# Nanobody variants against an archaeal adenylate kinase

The target was an adenylate kinase from Archaea.

Target sequence: MIVVMGLPGAGKTTVLQGAMAGASGWKILNYGDLMFEIAKGEGLVSDRDEMRKLPVKQQKRVQDEVGDKLAGMKGRIILDTHCSVHTPTGYMPGLPFDQLRKLDIDYLVFVSAPAKDIVGRRKRDATRKRDSISIEEIESDSRVNISYLCAYSALSGATASIIMNADGKLEEAVGKLREIIKKVEEA

Starting nanobody, numbered sequentially like the target: QVQLQESGGGLVQAGSSLRLACAATGSDLKILNGGWYRQAPGKQRGMVAIINDEGETNYADSVKGRFTISRDNAKNTVYLQMNSLKPEDTATYYCHAVIKEKIDGLMVDLNYWGQGTQVTVSS

All structures and binding changes described here came from computation, not from experimental observation.

## Val108Gly

The Val108Gly mutant had diminished predicted binding. In the starting design, Val108 of the binder's CDR3 lay against Lys27 and Leu29 on a target strand. Glycine only grazed target Ile28 and Leu29, although binder Ile103 now reached Lys27. Removing the side chain probably cost both nonpolar packing and backbone stiffness.

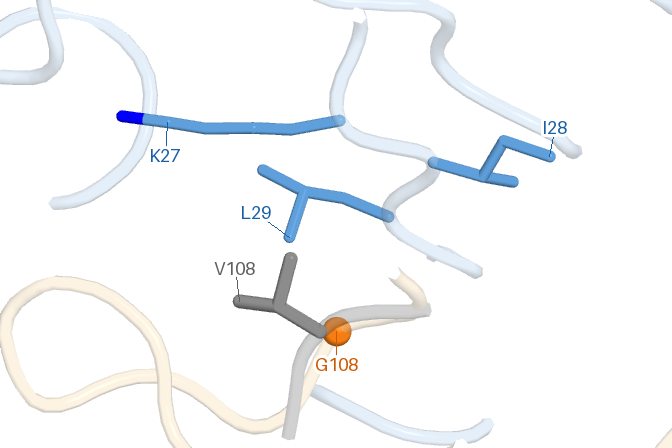
Val108Gly beside target Lys27, Ile28 and Leu29, with the old side chain gray, the new one orange and target residues blue. Each close-up shows one of several predicted models, with close polar atoms joined by dashes; the text goes by what most predictions agree on, which may be fewer bonds.

## Ile51Tyr

After Ile51Tyr, the binder was predicted to bind more loosely. This CDR2 residue hydrogen-bonded to target Gln17 through its backbone, and tyrosine kept that bond. Binder Glu54 even gained a salt bridge to target Arg128. The contacts did not explain the loss, though the larger ring may have fitted poorly within the nanobody itself.

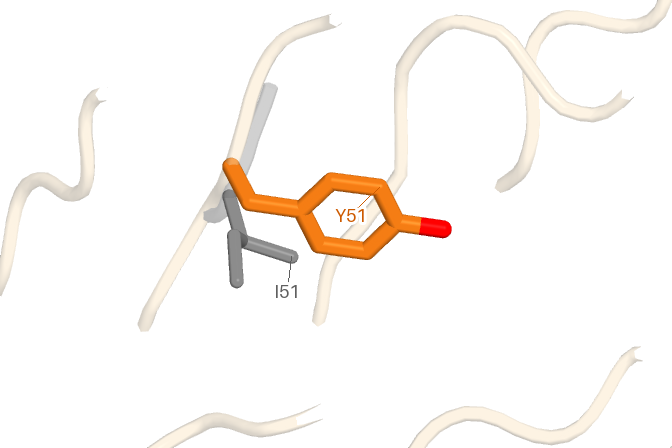
Ile51Tyr, with no target residue near enough to be drawn.

## Leu110Thr

Relative to the starting design, Leu110Thr seemed to leave predicted complex formation about the same, and it was not kept. Leu110 in CDR3 rested on target Lys27, which the shorter threonine hardly reached. Elsewhere, binder Val98 met target Gln17, while binder Leu106 left target Leu34. Either these shifts balanced out or the Lys27 contact was worth little.

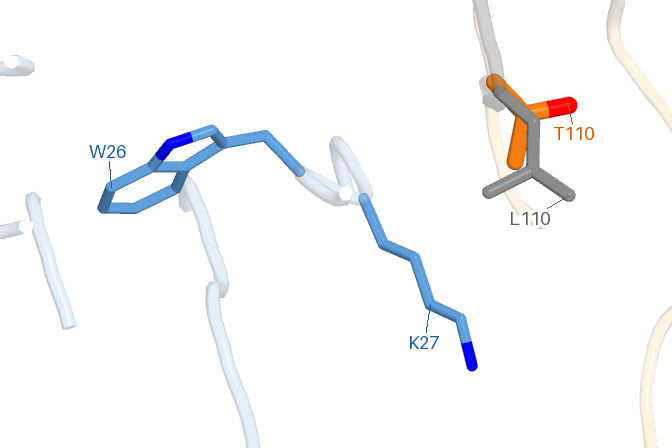
Leu110Thr beside target Trp26 and Lys27.

## Val108His

For the Val108His mutant, predicted binding was greatly diminished. No reliable placement of the binder emerged, so there were no new contacts to compare with valine's against target Lys27 and Leu29. Taken with the glycine result, this suggested a need for a compact nonpolar side chain, which a bulky polar ring could not replace.

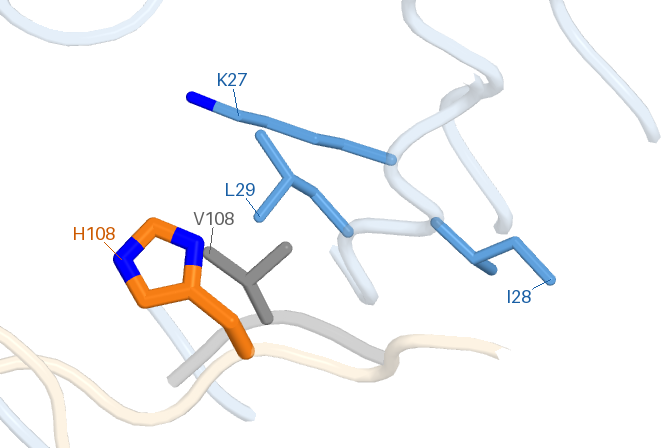
Val108His beside target Lys27, Ile28 and Leu29.

## Asn52Thr and Leu106Phe

After Asn52Thr and Leu106Phe together, the binder was expected to bind more loosely. In CDR2, threonine skimmed target Thr14 and Gln17 just as asparagine had. In CDR3, phenylalanine kept leucine's contacts with target Leu34, Lys69 and Met73, and binder Glu54 gained a salt bridge to target Arg128. These contacts gave no clear cause, and neither mutation could be blamed alone.

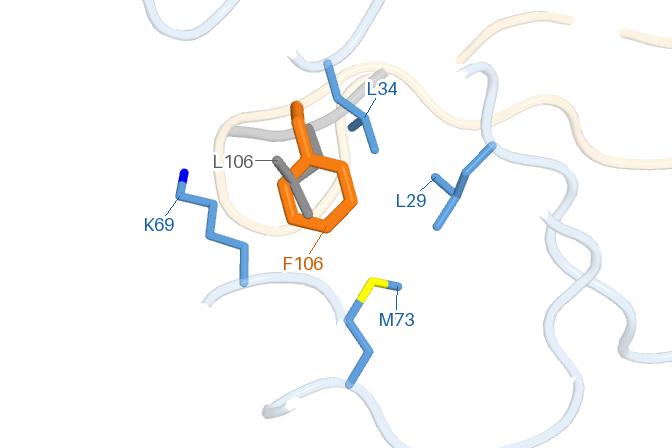
Leu106Phe among target Leu29, Leu34, Lys69 and Met73.

## Leu106Ile and Leu110Met

Compared with the starting design, Leu106Ile with Leu110Met seemed to disfavor the modelled complex. Isoleucine met the same target residues as leucine had, Leu34, Lys69 and Met73, while methionine largely lost touch with target Lys27. Branching closer to the backbone may have altered the fit at 106, but this variant could not separate the two CDR3 mutations.

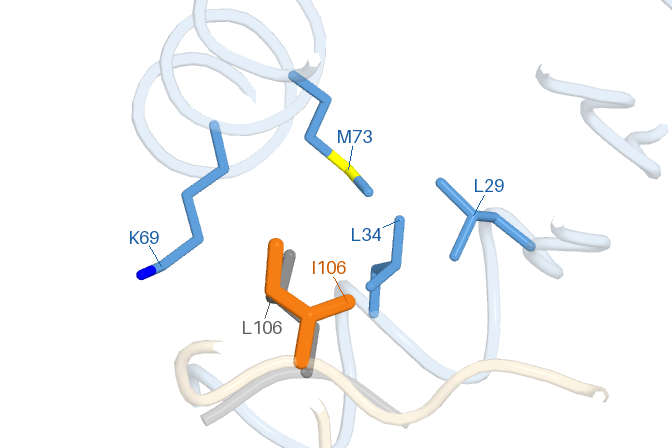
Leu106Ile among target Leu29, Leu34, Lys69 and Met73.

## Asn111Val

The Asn111Val mutant showed reduced predicted binding. Asn111 in CDR3 only brushed target Met20, Ala23 and Trp26, whereas valine settled against Met20. Binder Tyr37 and Trp113 gained hydrogen bonds to the target backbone at Gln17 and Ala23, respectively, and binder Asn58 reached target Thr14. Binder His96, however, lost target Ala21. The interface had rearranged, and its apparent gains left the outcome unexplained.

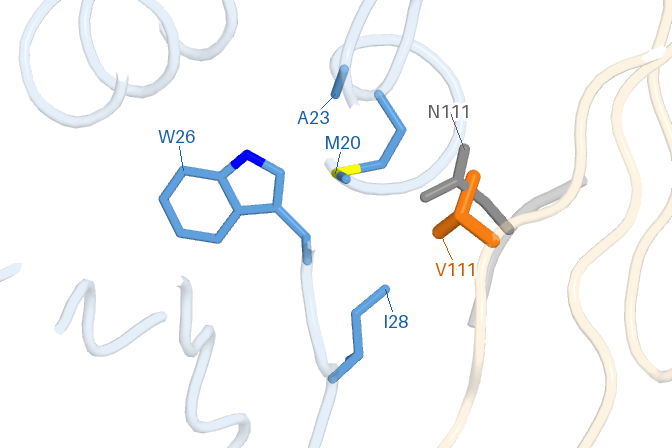
Asn111Val beside target Met20, Ala23, Trp26 and Ile28.

## Asn58Gln and His96Met

After Asn58Gln and His96Met, the binder was predicted to hold the target more loosely. Asn58 in CDR2 had leaned on target Leu170, but glutamine made only a glancing contact with target Thr14. In CDR3, methionine exchanged histidine's contact with target Ala21 for one with Gln17, a helical turn away. Either displacement could have been costly.

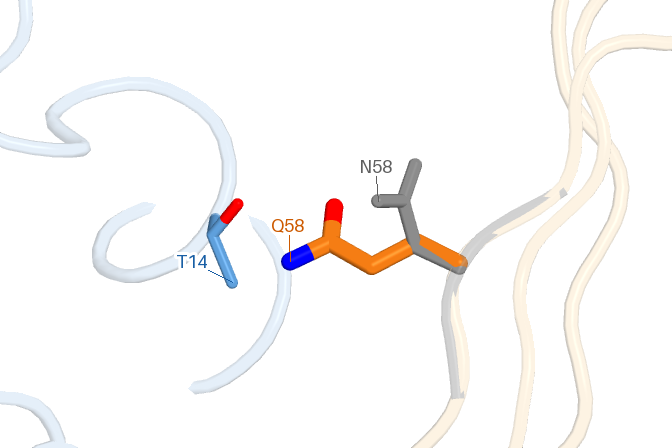
Asn58Gln near target Thr14, with the old binder superimposed on the new pose.

## His96Leu

Relative to the starting design, His96Leu seemed to disfavor complex formation in the prediction. Leucine gave up target Ala21 and scarcely reached Gln17. In the binder's framework, Tyr37 gained a hydrogen bond to the target's Gln17 backbone and contact with Gly18, and Met47 met target Leu170, without making up the loss. Histidine's flat ring may have suited the helix surface at Ala21 better than either aliphatic replacement.

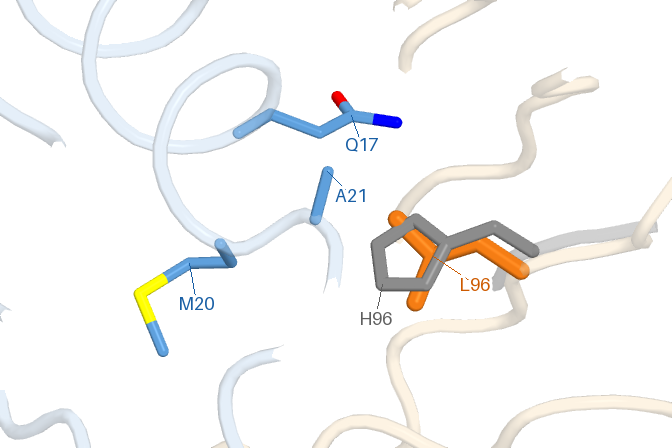
His96Leu beside target Gln17, Met20 and Ala21.

## Leu110Phe

In the Leu110Phe mutant, predicted binding fell sharply, and the binder could not be positioned with confidence. Trading leucine's contact with target Lys27 for threonine's lighter one had made little difference, so losing that contact was an unlikely explanation. More plausibly, the rigid aromatic ring was hard to accommodate beside the target strand.

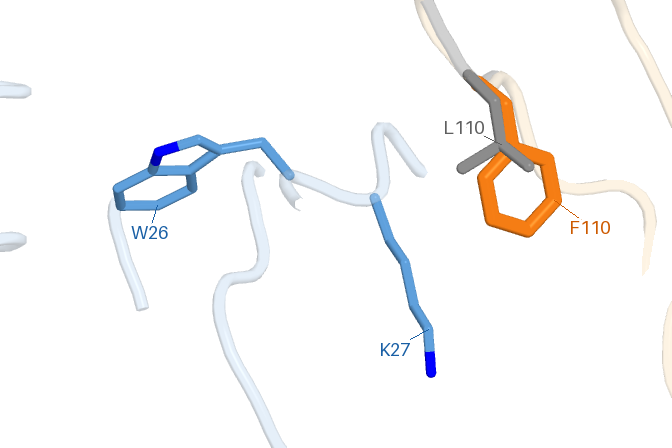
Leu110Phe beside target Trp26 and Lys27.

## Asn52His and Asn111Asp

After Asn52His and Asn111Asp, the binder was expected to bind far more loosely, and its position on the target became uncertain. Both asparagines had made only light contacts, Asn52 with target Thr14 and Gln17, and Asn111 with target Met20, Ala23 and Trp26. Extra bulk at 52 or a negative charge near that largely nonpolar patch could have been responsible.

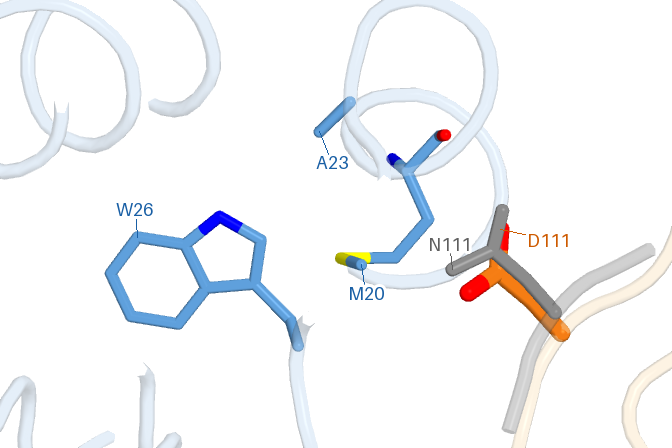
Asn111Asp beside target Met20, Ala23 and Trp26.

## Gly35Ile and Ile50His

Against the starting design, Gly35Ile with Ile50His seemed to disfavor the computed complex. The new CDR1 isoleucine pressed on target Gln17, which glycine had hardly touched, while the CDR2 histidine moved from Gln17 to target Thr14. Binder Val98 also reached Gln17, but binder Gly34 lost its backbone hydrogen bond to it. Binder Asn58 and Leu106 lost target Leu170 and Leu34, respectively. Together, the mutations may have crowded Gln17 and shifted the binder.

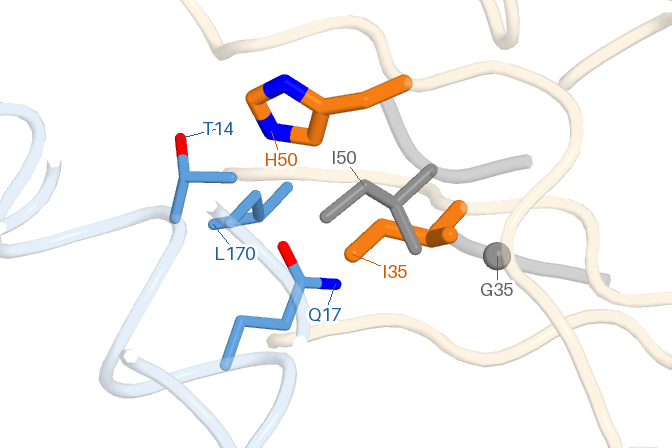
Ile50His and Gly35Ile with target Thr14, Gln17 and Leu170.

## Ile51Val

The Ile51Val mutant roughly preserved predicted binding and was not kept. The backbone hydrogen bond to target Gln17 faded to a marginal contact. Since tyrosine had kept that bond and fared worse, a modest branched side chain may have mattered more at this position than the bond did.

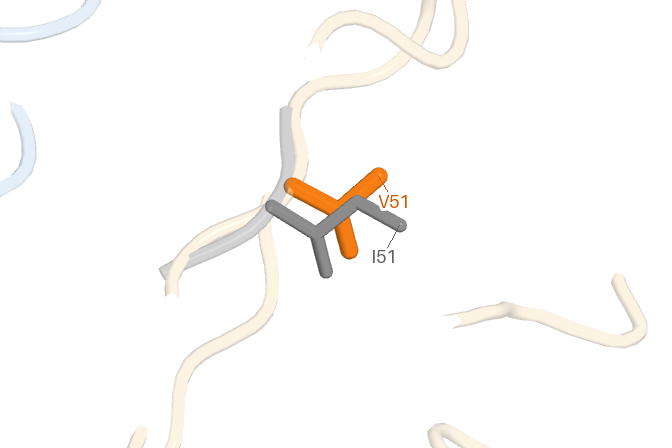
Ile51Val, with no target residue within drawing range.

## Asp109Tyr

After Asp109Tyr, the binder was predicted to bind tighter, and this variant became the best design so far. Asp109 in CDR3 had lain against target Ile28, their backbones hydrogen-bonded. Tyrosine kept both interactions, reached target Asn30 and hydrogen-bonded to target Asp33, although binder Leu106 lost target Leu34. The gain probably came from replacing a negative charge near Asp33 with a ring that could cover more surface and donate a hydrogen bond.

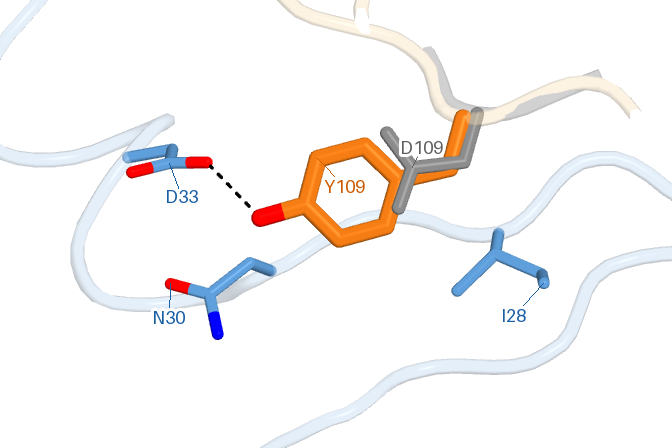
Asp109Tyr beside target Ile28, Asn30 and Asp33.

## Asn111Arg

Relative to the Asp109Tyr design, Asn111Arg seemed to disfavor predicted complex formation. In this background, Asn111 already sat against target Met20. Arginine kept that contact, added target Ser24 and hydrogen-bonded to the target backbone at Met20 and Ala23, while binder His96 reached target Gln17. As with valine, more contact did not help, and the contacts offered no reason why.

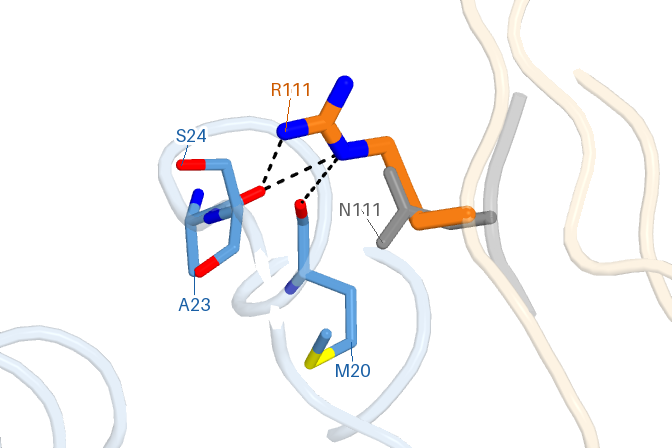
Asn111Arg beside target Met20, Ala23 and Ser24.

## Val98Ile

The Val98Ile mutant, built on the Asp109Tyr design, had enhanced predicted binding and became the best design so far. Val98 in CDR3 touched target Gln17, and isoleucine kept that contact while extending to Met20 on the same helix. One extra carbon probably filled a small gap against the nonpolar methionine while retaining valine's branched shape.

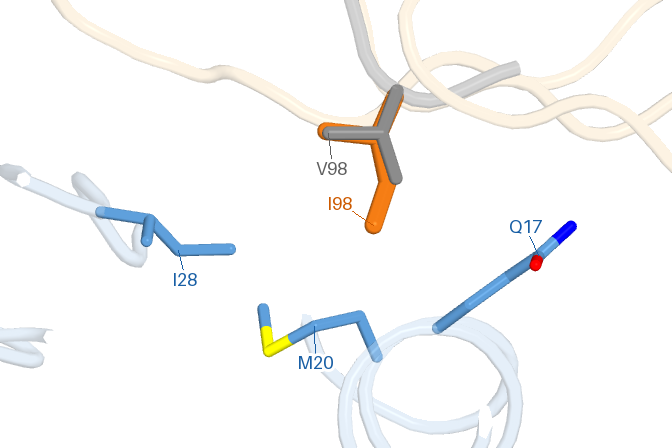
Val98Ile beside target Gln17, Met20 and Ile28.

## Leu110Met

After Leu110Met, the binder was expected to bind much as before, so the design with Tyr109 and Ile98 stood. Methionine lay along target Lys27 as leucine had, its flexible chain presumably adapting where phenylalanine could not. This pointed toward Leu106Ile as the liability in the earlier pair, although the background had since changed.

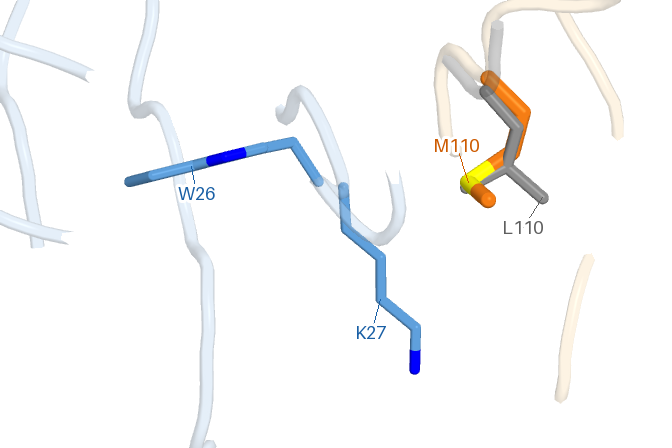
Leu110Met beside target Trp26 and Lys27.

## Asn33Arg and Met107Ile

Relative to the best design so far, Asn33Arg with Met107Ile seemed to favor the modelled complex, and both were kept. In CDR1, Asn33 had hydrogen-bonded to target Gln17 and the Thr13 backbone, whereas arginine lay against both residues without those bonds. In CDR3, isoleucine kept methionine's contact with target Glu37 and added target Asp33. Binder Lys100 lost its salt bridge to Asp33, and binder Tyr109 left target Asn30. Broader packing may have outweighed these losses, but neither mutation could be credited alone.

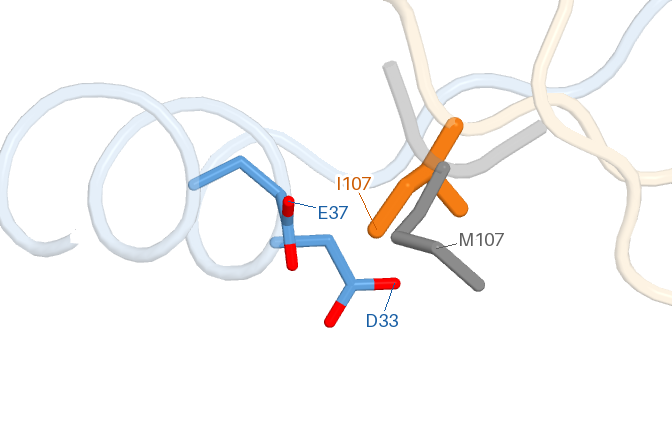
Met107Ile beside target Asp33 and Glu37.

## The final design

The best design overall carried Asn33Arg, Val98Ile, Met107Ile and Asp109Tyr. It was predicted to bind far better than the starting nanobody, with a confidently modelled interface.

Final sequence: QVQLQESGGGLVQAGSSLRLACAATGSDLKILRGGWYRQAPGKQRGMVAIINDEGETNYADSVKGRFTISRDNAKNTVYLQMNSLKPEDTATYYCHAIIKEKIDGLIVYLNYWGQGTQVTVSS

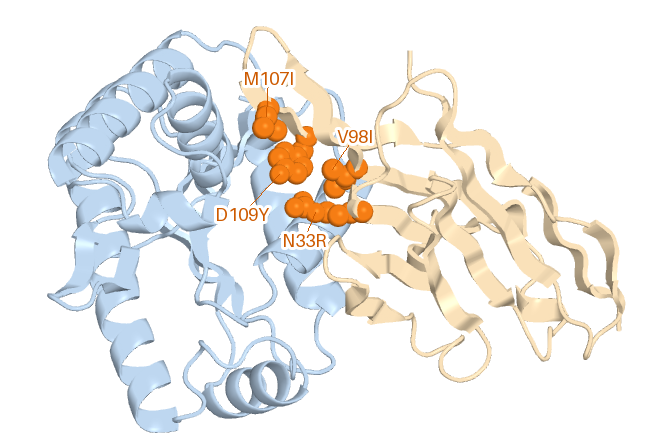
The whole final complex, with the target pale blue, the binder pale orange and side chains that differ from the start as orange spheres.

## What this target wants from a binder

The predictions favored a close fit around the target helix bearing Gln17, Met20 and Ala21. Binder Gly34 and Ile51 offered backbone hydrogen bonds to Gln17, with Arg33 and Ile50 alongside, while Tyr37, His96 and Trp113 covered Ala21. Histidine was preferred at 96, and isoleucine over valine at 98, where it spanned Gln17 and Met20.

Along the target's Lys27 to Leu29 strand, they favored compact, nonpolar valine at binder position 108 and tyrosine at 109, pairing with the Ile28 backbone and hydrogen-bonding to Asp33. Position 110 accepted leucine, methionine or threonine. Binder Leu106 and Ile107 lay against the helix bearing Asp33, Leu34 and Glu37, and salt bridges joined binder Lys102 to target Glu37 and binder Glu54 to target Arg128, though their individual value was untested.

The predictions argued against glycine or histidine at 108, phenylalanine at 110, tyrosine at 51, leucine at 96 and replacing Asn111. Changes at 35, 50, 52, 58 and 106 fared poorly but were tried only in pairs. Extra contacts alone were a poor guide, and the favored mutations extended the interface while keeping the binder's footing on Gln17, Ala21 and the strand.